Reading a minibinder's interface with a bacterial acyltransferase

The target is an acyltransferase from Betaproteobacteria, or possibly one domain of it: MPEPVTRSFDTWSDYRSALLEMLGQAQSTLLLADPDLRETGFESSAGVEALTALLQRSAQPLAIRILLKDAAYLEQHCPRLLGLLARFSQRMVVRVASDVRAVPDAPFAIADGKDLVIRFHHERARGKHCTDDPQSTSVHVAQFETLWTSGETGPNGVQLGL

The starting design is a minibinder of 92 residues: GVFDPEIAQARATYGELERALPTAPARFTRKIEINMALAQPIVNMMQRVERKIANGEMSEKQQEDSIDHHNQALEFLKYHVPELLEKVRRAQ

Co-folded model of the target and the binder:
């Protein structure tokens, strides 16, 4: 059985690399709670390729769920992600938090219910990447599910004439 | 231990949710259950960290990161549970 591994990071480049690494190894699901998608690197070629590969690899009917505080950056600056959302509309879904004050200051991403990338504050890059740690990850799954159930429908690519 | 007040807070929060569940309107049941499910893992995570600190398994940097991480999890619980319980109370 794999032992939990934790690696700290403190630069934006290392944060994006940790997300890509986790996403590349994910088999089933990705959950992301993030203020706006500005810093994840998901709109990059590498990010879109990794998200697409997960969507193609996963057997889950809903593989990717993203909860944002604010959808403006996604709508205005992420044409690749909007295209992906339109292409995989049942399997990749974005919601916007109905109460932005309820969203934690610590953005996080979870793969397969056991891998976690978290920044300790939304304005700073510092955080950690936990691999094979379902105990620590389960806290953030519960946080995500709480926020998700009250979230409002976000961009899906169709509303923008795609 | 390092997190004794925080663990007590999480356990008290679990108790409040548990007491509210039997009489809550049906539309709140899932939200209450999710918040109860959140409180227990927070306690488990803090206890695991306390054991690692006591065993000398964490550097000062790792301890600092863990404190920051747990504060964010607790702040979420402190915000959501009172809001939820008030909504349940008003709906009764």
């Amino acid at each position: 059985m794999p032992e939990p591994v934790t690696r700290s990071f403190d630069t934006w480049s290392d944060y994006r690399s940790a997300l890509l690494e986790m996403l590349g190894q994910a088999q089933s699901t990705l959950l992301l709670a993030d203020p706006d998608l500005r810093e994840t690197g998901f709109e990059s070629s590498a990010g879109v390729e990794a998200l697409t590969a997960l969507l193609q690899r996963s057997a889950q009917p809903l593989a990717i769920r993203i909860l944002l505080k604010d959808a403006a950056y996604l709508e205005q600056h992420c044409p690749r992600l909007l295209g992906l959302l339109a292409r995989f509309s049942q399997r990749m879904v974005v919601r916007v938090a109905s109460d932005v004050r309820a969203v934690p200051d610590a953005p996080f991403a979870i793969a397969d219910g056991k891998d976690l990338v978290i920044r300790f504050h939304h304005e700073r890059a510092r955080g950690k990447h936990c691999t094979d740690d379902p105990q620590s990850t389960s806290v953030h799954v519960a946080q995500f599910e709480t926020l998700w159930t009250s979230g409002e429908t976000g961009p899906n690519g169709v509303q923008l004439g795609l | 231990g390092v997190f004794d007040p925080e663990i007590a807070q999480a356990r008290a929060t679990y108790g409040e949710l548990e007491r509210a569940l039997p009489t809550a309107p049906a539309r709140f049941t899932r939200k209450i259950e999710i918040n109860m499910a959140l409180a227990q893992p927070i306690v488990n995570m803090m206890q695991r960290v306390e054991r690692k600190i006591a065993n000398g398994e964490m550097s000062e940097k790792q301890q600092e990161d863990s404190i920051d991480h747990h504060n964010q999890a607790l702040e979420f619980l402190k915000y959501h549970v009172p809001e939820l319980l008030e909504k349940v109370r008003r709906a009764q």

The site centres on a target helix running through Q135, V139, H140 and T146, and takes in nearby F120, R126 and K128. The binder faces it with helices 2 and 3. All structures and outcomes here are computed rather than measured, with each mutation's effect inferred from how a model rates the predicted interface. Each trial mutates the baseline, meaning the best binder so far.

What happens with F76L, which puts a smaller hydrophobic side chain on binder helix 3? Predicted affinity decreases, and the starting design remains the baseline. F76 rests against the target's P104, Q143, T146 and L147. The leucine variant cannot be placed reliably, so its contacts are unknown, but leucine may cover this patch less fully than the broad aromatic ring does.

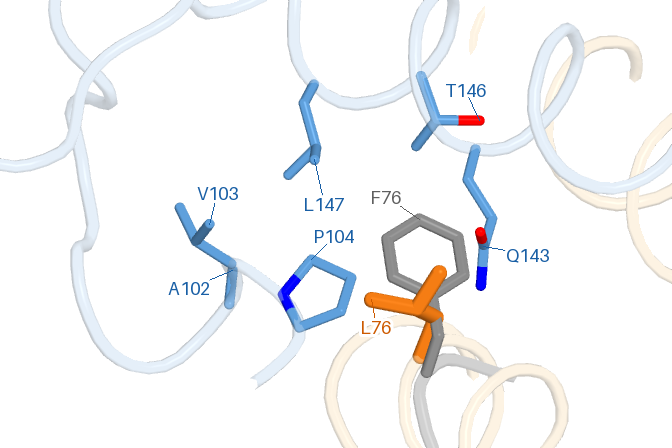
F76L is laid onto the earlier pose, with the old side chain gray, the new one orange and target residues, including P104, T146 and L147, blue. In every panel, a dashed line is a polar contact in that particular model; the text counts only contacts that most of the models share.

How does I34E, on helix 2, fare? It too lowers predicted affinity and is dropped. I34 lies against the target's T146, whereas the glutamate variant yields no trustworthy pose. One plausible cost is placing a charge against threonine's methyl group, with the target's acidic E145 nearby.

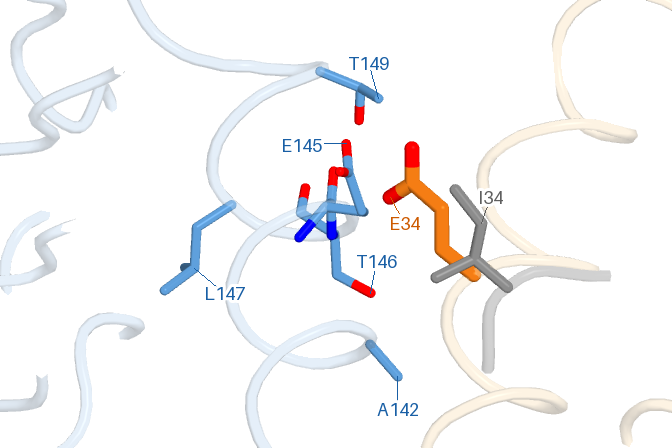
I34E is overlaid on the earlier pose beside the target's E145, T146 and T149.

What does D68I do on helix 3? Predicted affinity stays about the same, so D68 is retained. Both side chains touch the target's F120, but isoleucine gives up the salt bridge to its R126. Elsewhere, binder K61 pairs with target D10, while binder I34 and L38 lose touch with target T146 and Q143, respectively. These changes may offset one another, or the original bridge may contribute little.

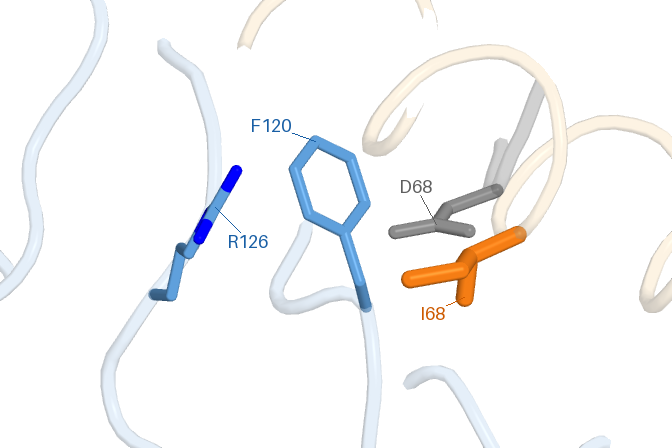
D68I is shown with the target's F120 and R126.

And H69E, one position along? Predicted affinity increases greatly, and this variant becomes the baseline. H69 lies against the target's F120, K128 and H140, hydrogen bonding to K128 and H140. E69 keeps the contact and hydrogen bond with H140, touches the target's I118 and forms a salt bridge with K128. Giving that lysine an opposite charge is the likely benefit.

The surroundings adjust as well. Binder K31, K61 and Q72 gain contacts with target T149, R126 and P104, respectively, while binder D65 loses its hydrogen bond to target S8 and binder D68 its bridge to R126.

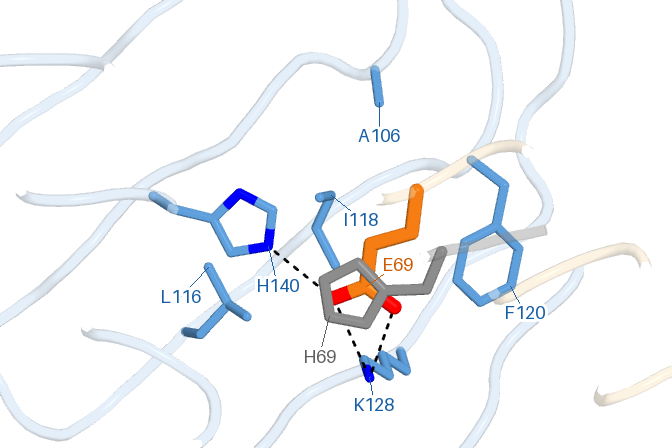
H69E appears among the target's I118, F120, K128 and H140.

What follows from M45E on helix 2? Predicted affinity again rises by a large margin, and the baseline now carries H69E+M45E. Although M45 touches the target's V139 in the starting design, it has no consistent partner once E69 is present. E45 does lie against V139, and the binder shifts. Its A37 and L38 meet target T146, and L38 trades target A142 for L147, while its K31 and I34 leave target T149 and T146. Glutamate forms no salt bridge here, so the contacts do not readily explain the size of the gain. A polar tip may suit this edge of the site better than methionine does.

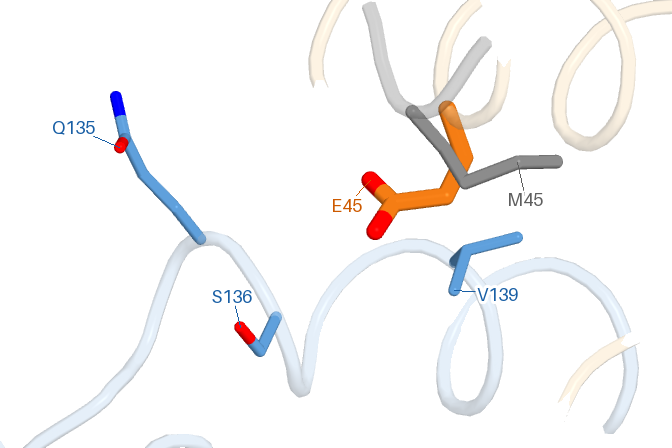
M45E is drawn with the target's Q135, S136 and V139.

What if E69M makes that helix 3 position hydrophobic? Predicted affinity falls sharply, and E69 stays. Methionine nestles among the target's I118, F120, K128 and H140, but loses the salt bridge to K128 and the hydrogen bond to H140. The pose moves, and even a new bridge from binder R48 to target D133 does not make up the difference. Together with H69E, this suggests that the position needs a negative charge more than it needs filling.

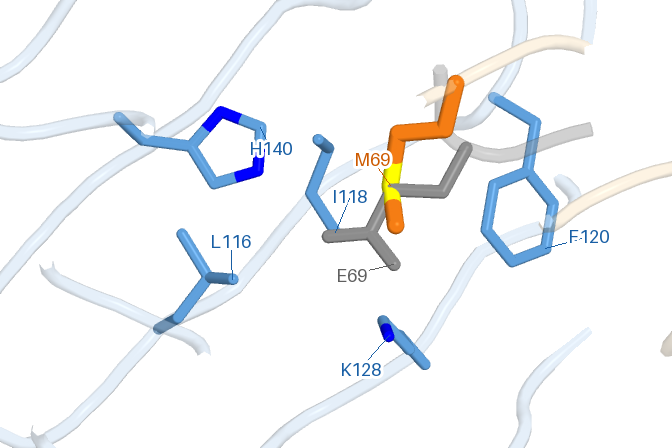
E69M is seen against the target's I118, F120, K128 and H140.

How does the design respond to I34F, a bulkier side chain on helix 2? The decrease in predicted affinity is large, so the mutation is set aside. In this baseline I34 only grazes the target's T146 and S150. Phenylalanine makes fuller contact with T146 and binder E69 reaches target I118, but binder R48 loses its hydrogen bond to target S136. These small changes hardly account for the result. Since glutamate also ranks below isoleucine, a compact, uncharged side chain may fit best.

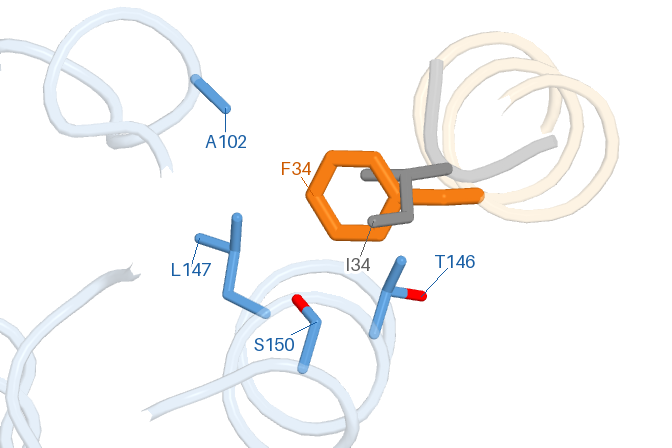
I34F is shown near the target's A102, T146, L147 and S150.

What comes of F76V, back on helix 3? Predicted affinity goes down, and the baseline keeps F76. The ring now rests on the target's R101 and A102, whereas valine merely brushes its T146 in a shifted pose. Binder I34, P41 and E45 gain contacts, while A37 and L38 lose some. As with leucine, the smaller side chain probably lacks the reach and surface of phenylalanine.

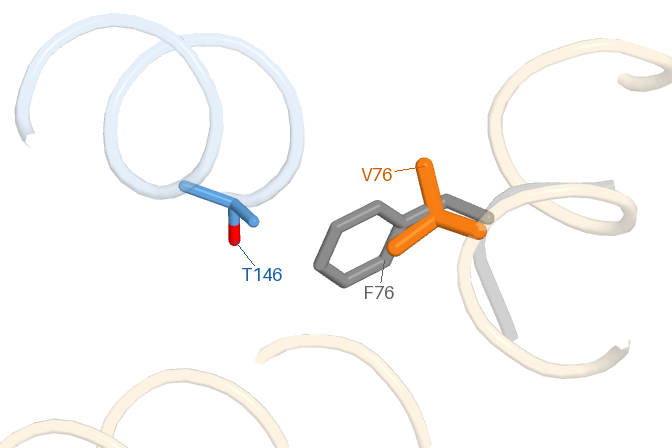
F76V is shown by the target's T146, with the old binder laid onto the new pose.

Where does R48H, on helix 2, leave the design? Its predicted affinity decreases, and R48 is kept. Arginine lies along the target's Q135 and hydrogen bonds to its S136, while histidine scarcely reaches Q135. The binder also shifts, with its I34 taking the place of A37 and L38 against target T146. Arginine's length seems useful for reaching this polar end of the target helix.

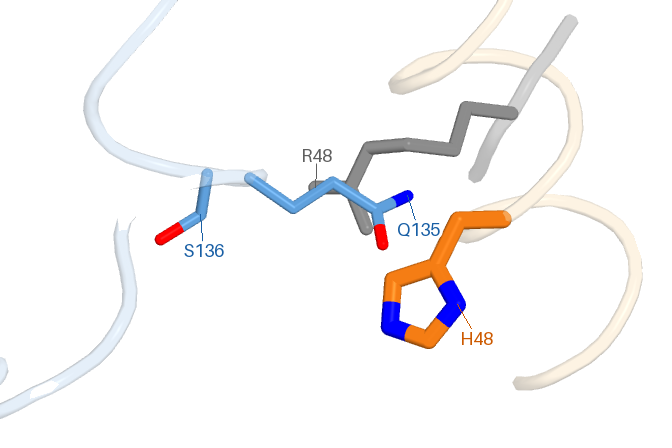
R48H appears beside the target's Q135 and S136.

What is the effect of H70L on helix 3? Predicted affinity increases, making H69E+M45E+H70L the baseline. H70 only skims the target's V139 and H140, and leucine only skims V139, so direct contact explains little. The pose changes, however. Binder I34, L38 and P41 settle against target T146, A142 and S138, respectively, as A37 and L38 leave the target's T146 and L147 patch. Leucine may act indirectly, by altering how the binder's helices sit together.

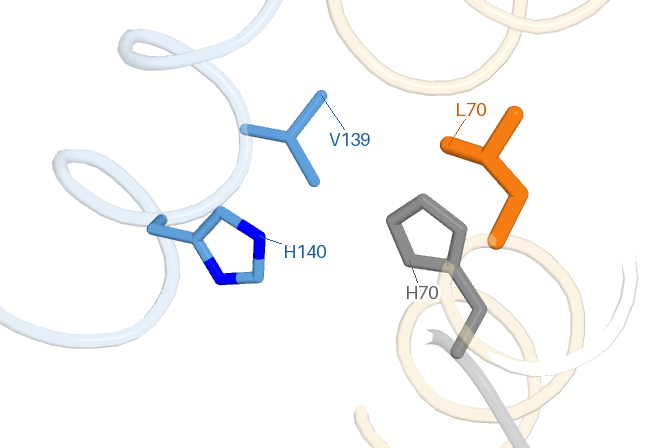
H70L is drawn with the target's V139 and H140.

How about N35R, which adds a positive charge to helix 2? Predicted affinity is essentially unchanged, and so the baseline stands. Asparagine and arginine alike make only glancing contact with the target's T146, and the new charge finds no partner. Binder Y79 loses its contact with target D99 at no evident cost.

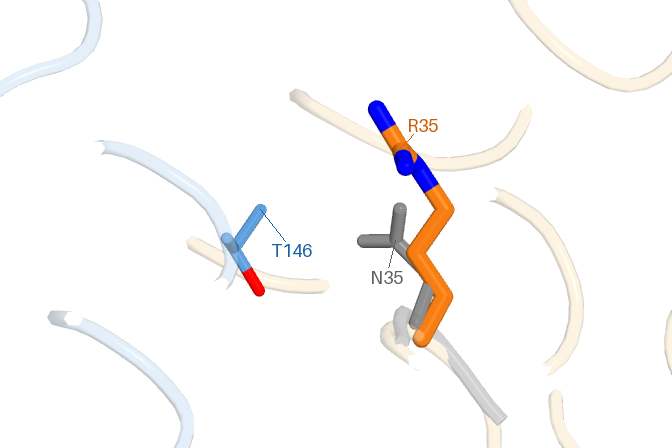
N35R is shown next to the target's T146.

What does N44D, a negative charge on the same helix, bring? Predicted affinity holds about level, and N44 remains. Either residue hydrogen bonds to the target's Q135 through its own backbone, which probably explains why this side chain swap matters so little.

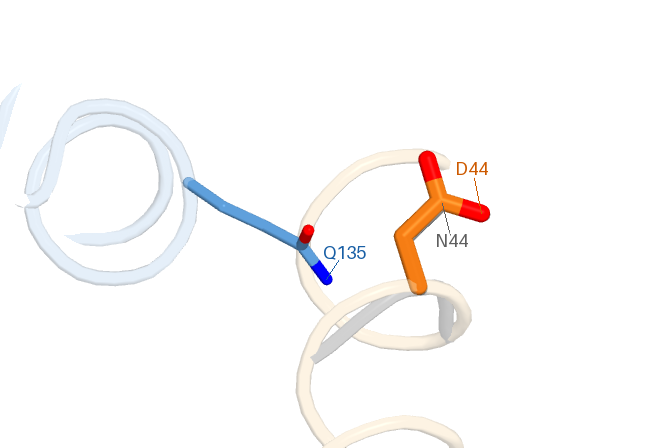
N44D is pictured with the target's Q135.

How does P41A, within helix 2, turn out? It raises predicted affinity and joins the baseline. Alanine touches the target's S138 and V139 just as proline does, and the only other change is a lost contact between binder Y79 and target D99. The contacts therefore offer no explanation. Proline lacks the backbone NH needed for a helical hydrogen bond, so alanine may give a more regular helix while staying small enough to fit.

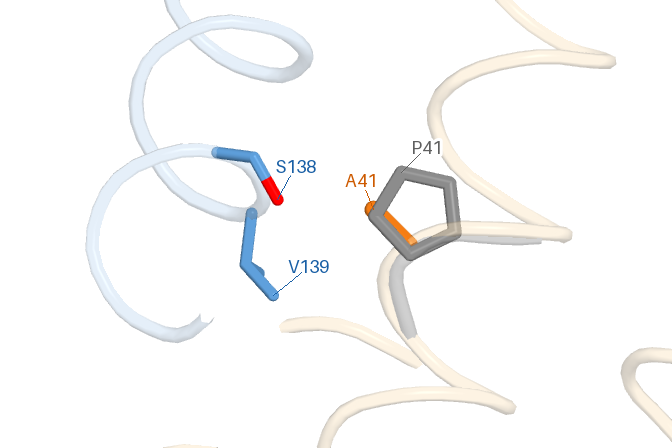
P41A appears against the target's S138 and V139.

What happens when E45N removes a charge from helix 2? Predicted affinity hardly moves, and E45 is carried forward. Glutamate hydrogen bonds to the target's Q135 and touches its S136 and V139. Asparagine bonds to the backbone of Q135 and touches Q135 and V139. This suggests that the earlier gain over methionine owes more to polarity than to negative charge.

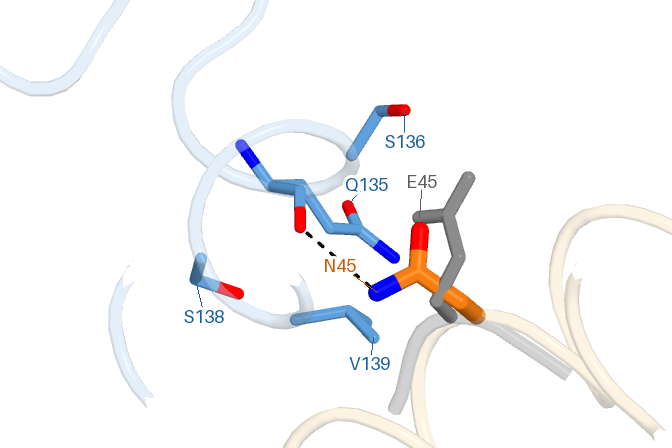
E45N is seen with the target's Q135, S136, S138 and V139.

And Q47N, which shortens a side chain on helix 2? There is no appreciable change in predicted affinity, so Q47 stays. Neither amide keeps up a contact with the target, and their chemistry is much alike.

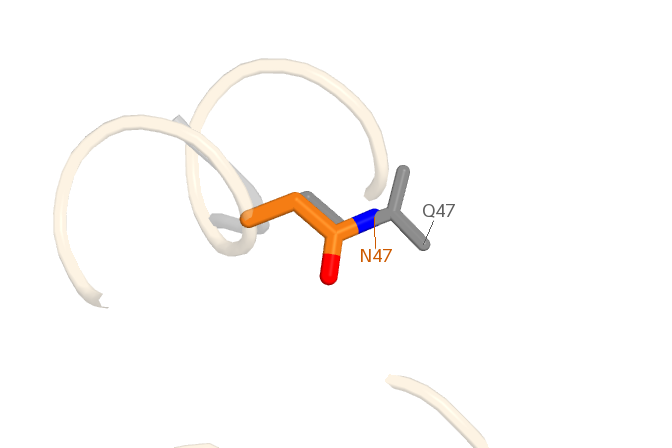
Q47N is shown with no target residue close enough to draw.

What does the charge reversal E75K do on helix 3? Predicted affinity remains similar, and the mutation is not adopted. Although next to F76, neither residue engages the target consistently. Binder Y79 regains its contact with target D99, again with no apparent consequence.

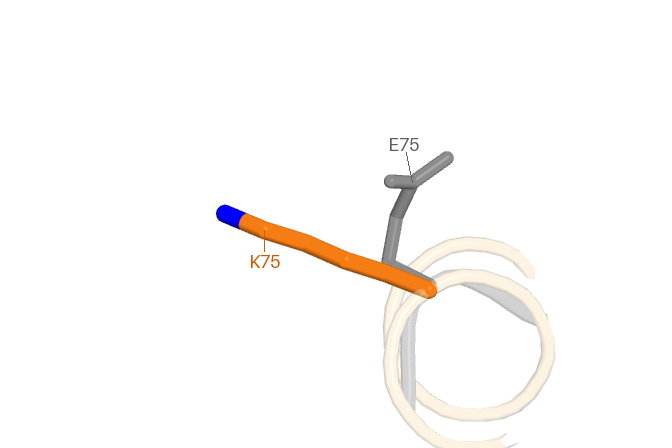
E75K is pictured without target residues, as none lies near enough.

How does V2I, in the loop at the binder's N terminus, compare? It leaves predicted affinity about where it was, and V2 is retained. Neither valine nor isoleucine has a lasting contact with the target, so the extra carbon presumably adds nothing to the interface.

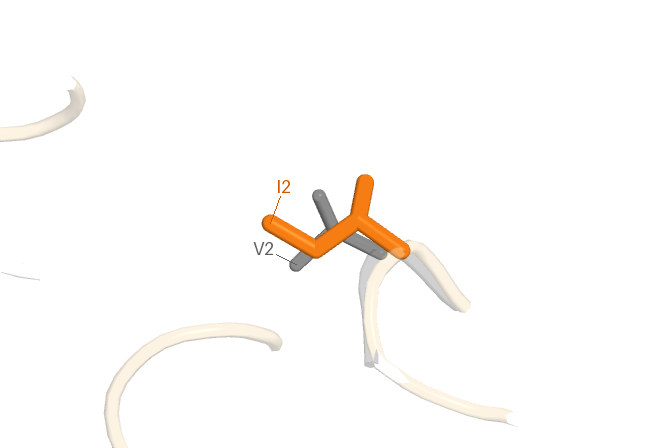
V2I is drawn with no target residue in range.

The best design overall carries P41A+M45E+H69E+H70L, and its predicted affinity is far above that of the start. Its sequence is: GVFDPEIAQARATYGELERALPTAPARFTRKIEINMALAQAIVNEMQRVERKIANGEMSEKQQEDSIDELNQALEFLKYHVPELLEKVRRAQ

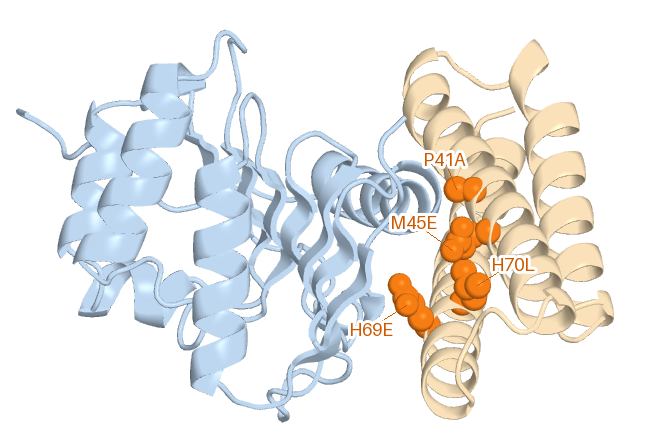
The final complex shows the target in pale blue and the binder in pale orange, with side chains that differ from the start as orange spheres.

In this confidently modelled interface, binder helix 2 follows the target helix, with I34, L38 and A41 covering the target's surface from S138 to T146. On either side, binder R30 and R48 form salt bridges with target E145 and D133. From helix 3, D65 and E69 pair with target R126 and K128, while F76 covers the patch around target P104 and L147. The roles of R30, L38 and D65 rest on the structure alone, since no trial varies them.

For this target, the predictions favor a binder with glutamate at 69, facing the target's K128 and H140, and a polar side chain at 45, where glutamate and asparagine do about equally well. They prefer a large aromatic ring at 76, arginine's reach at 48 and compact, hydrophobic isoleucine at 34, along with alanine at 41 and leucine at 70, which may help shape the binder itself. They are indifferent to the swaps tried at 2, 35, 44, 47, 68 and 75. They disfavor histidine or methionine at 69, methionine at 45, proline at 41, smaller side chains at 48 or 76, and a negative charge or bulky ring at 34.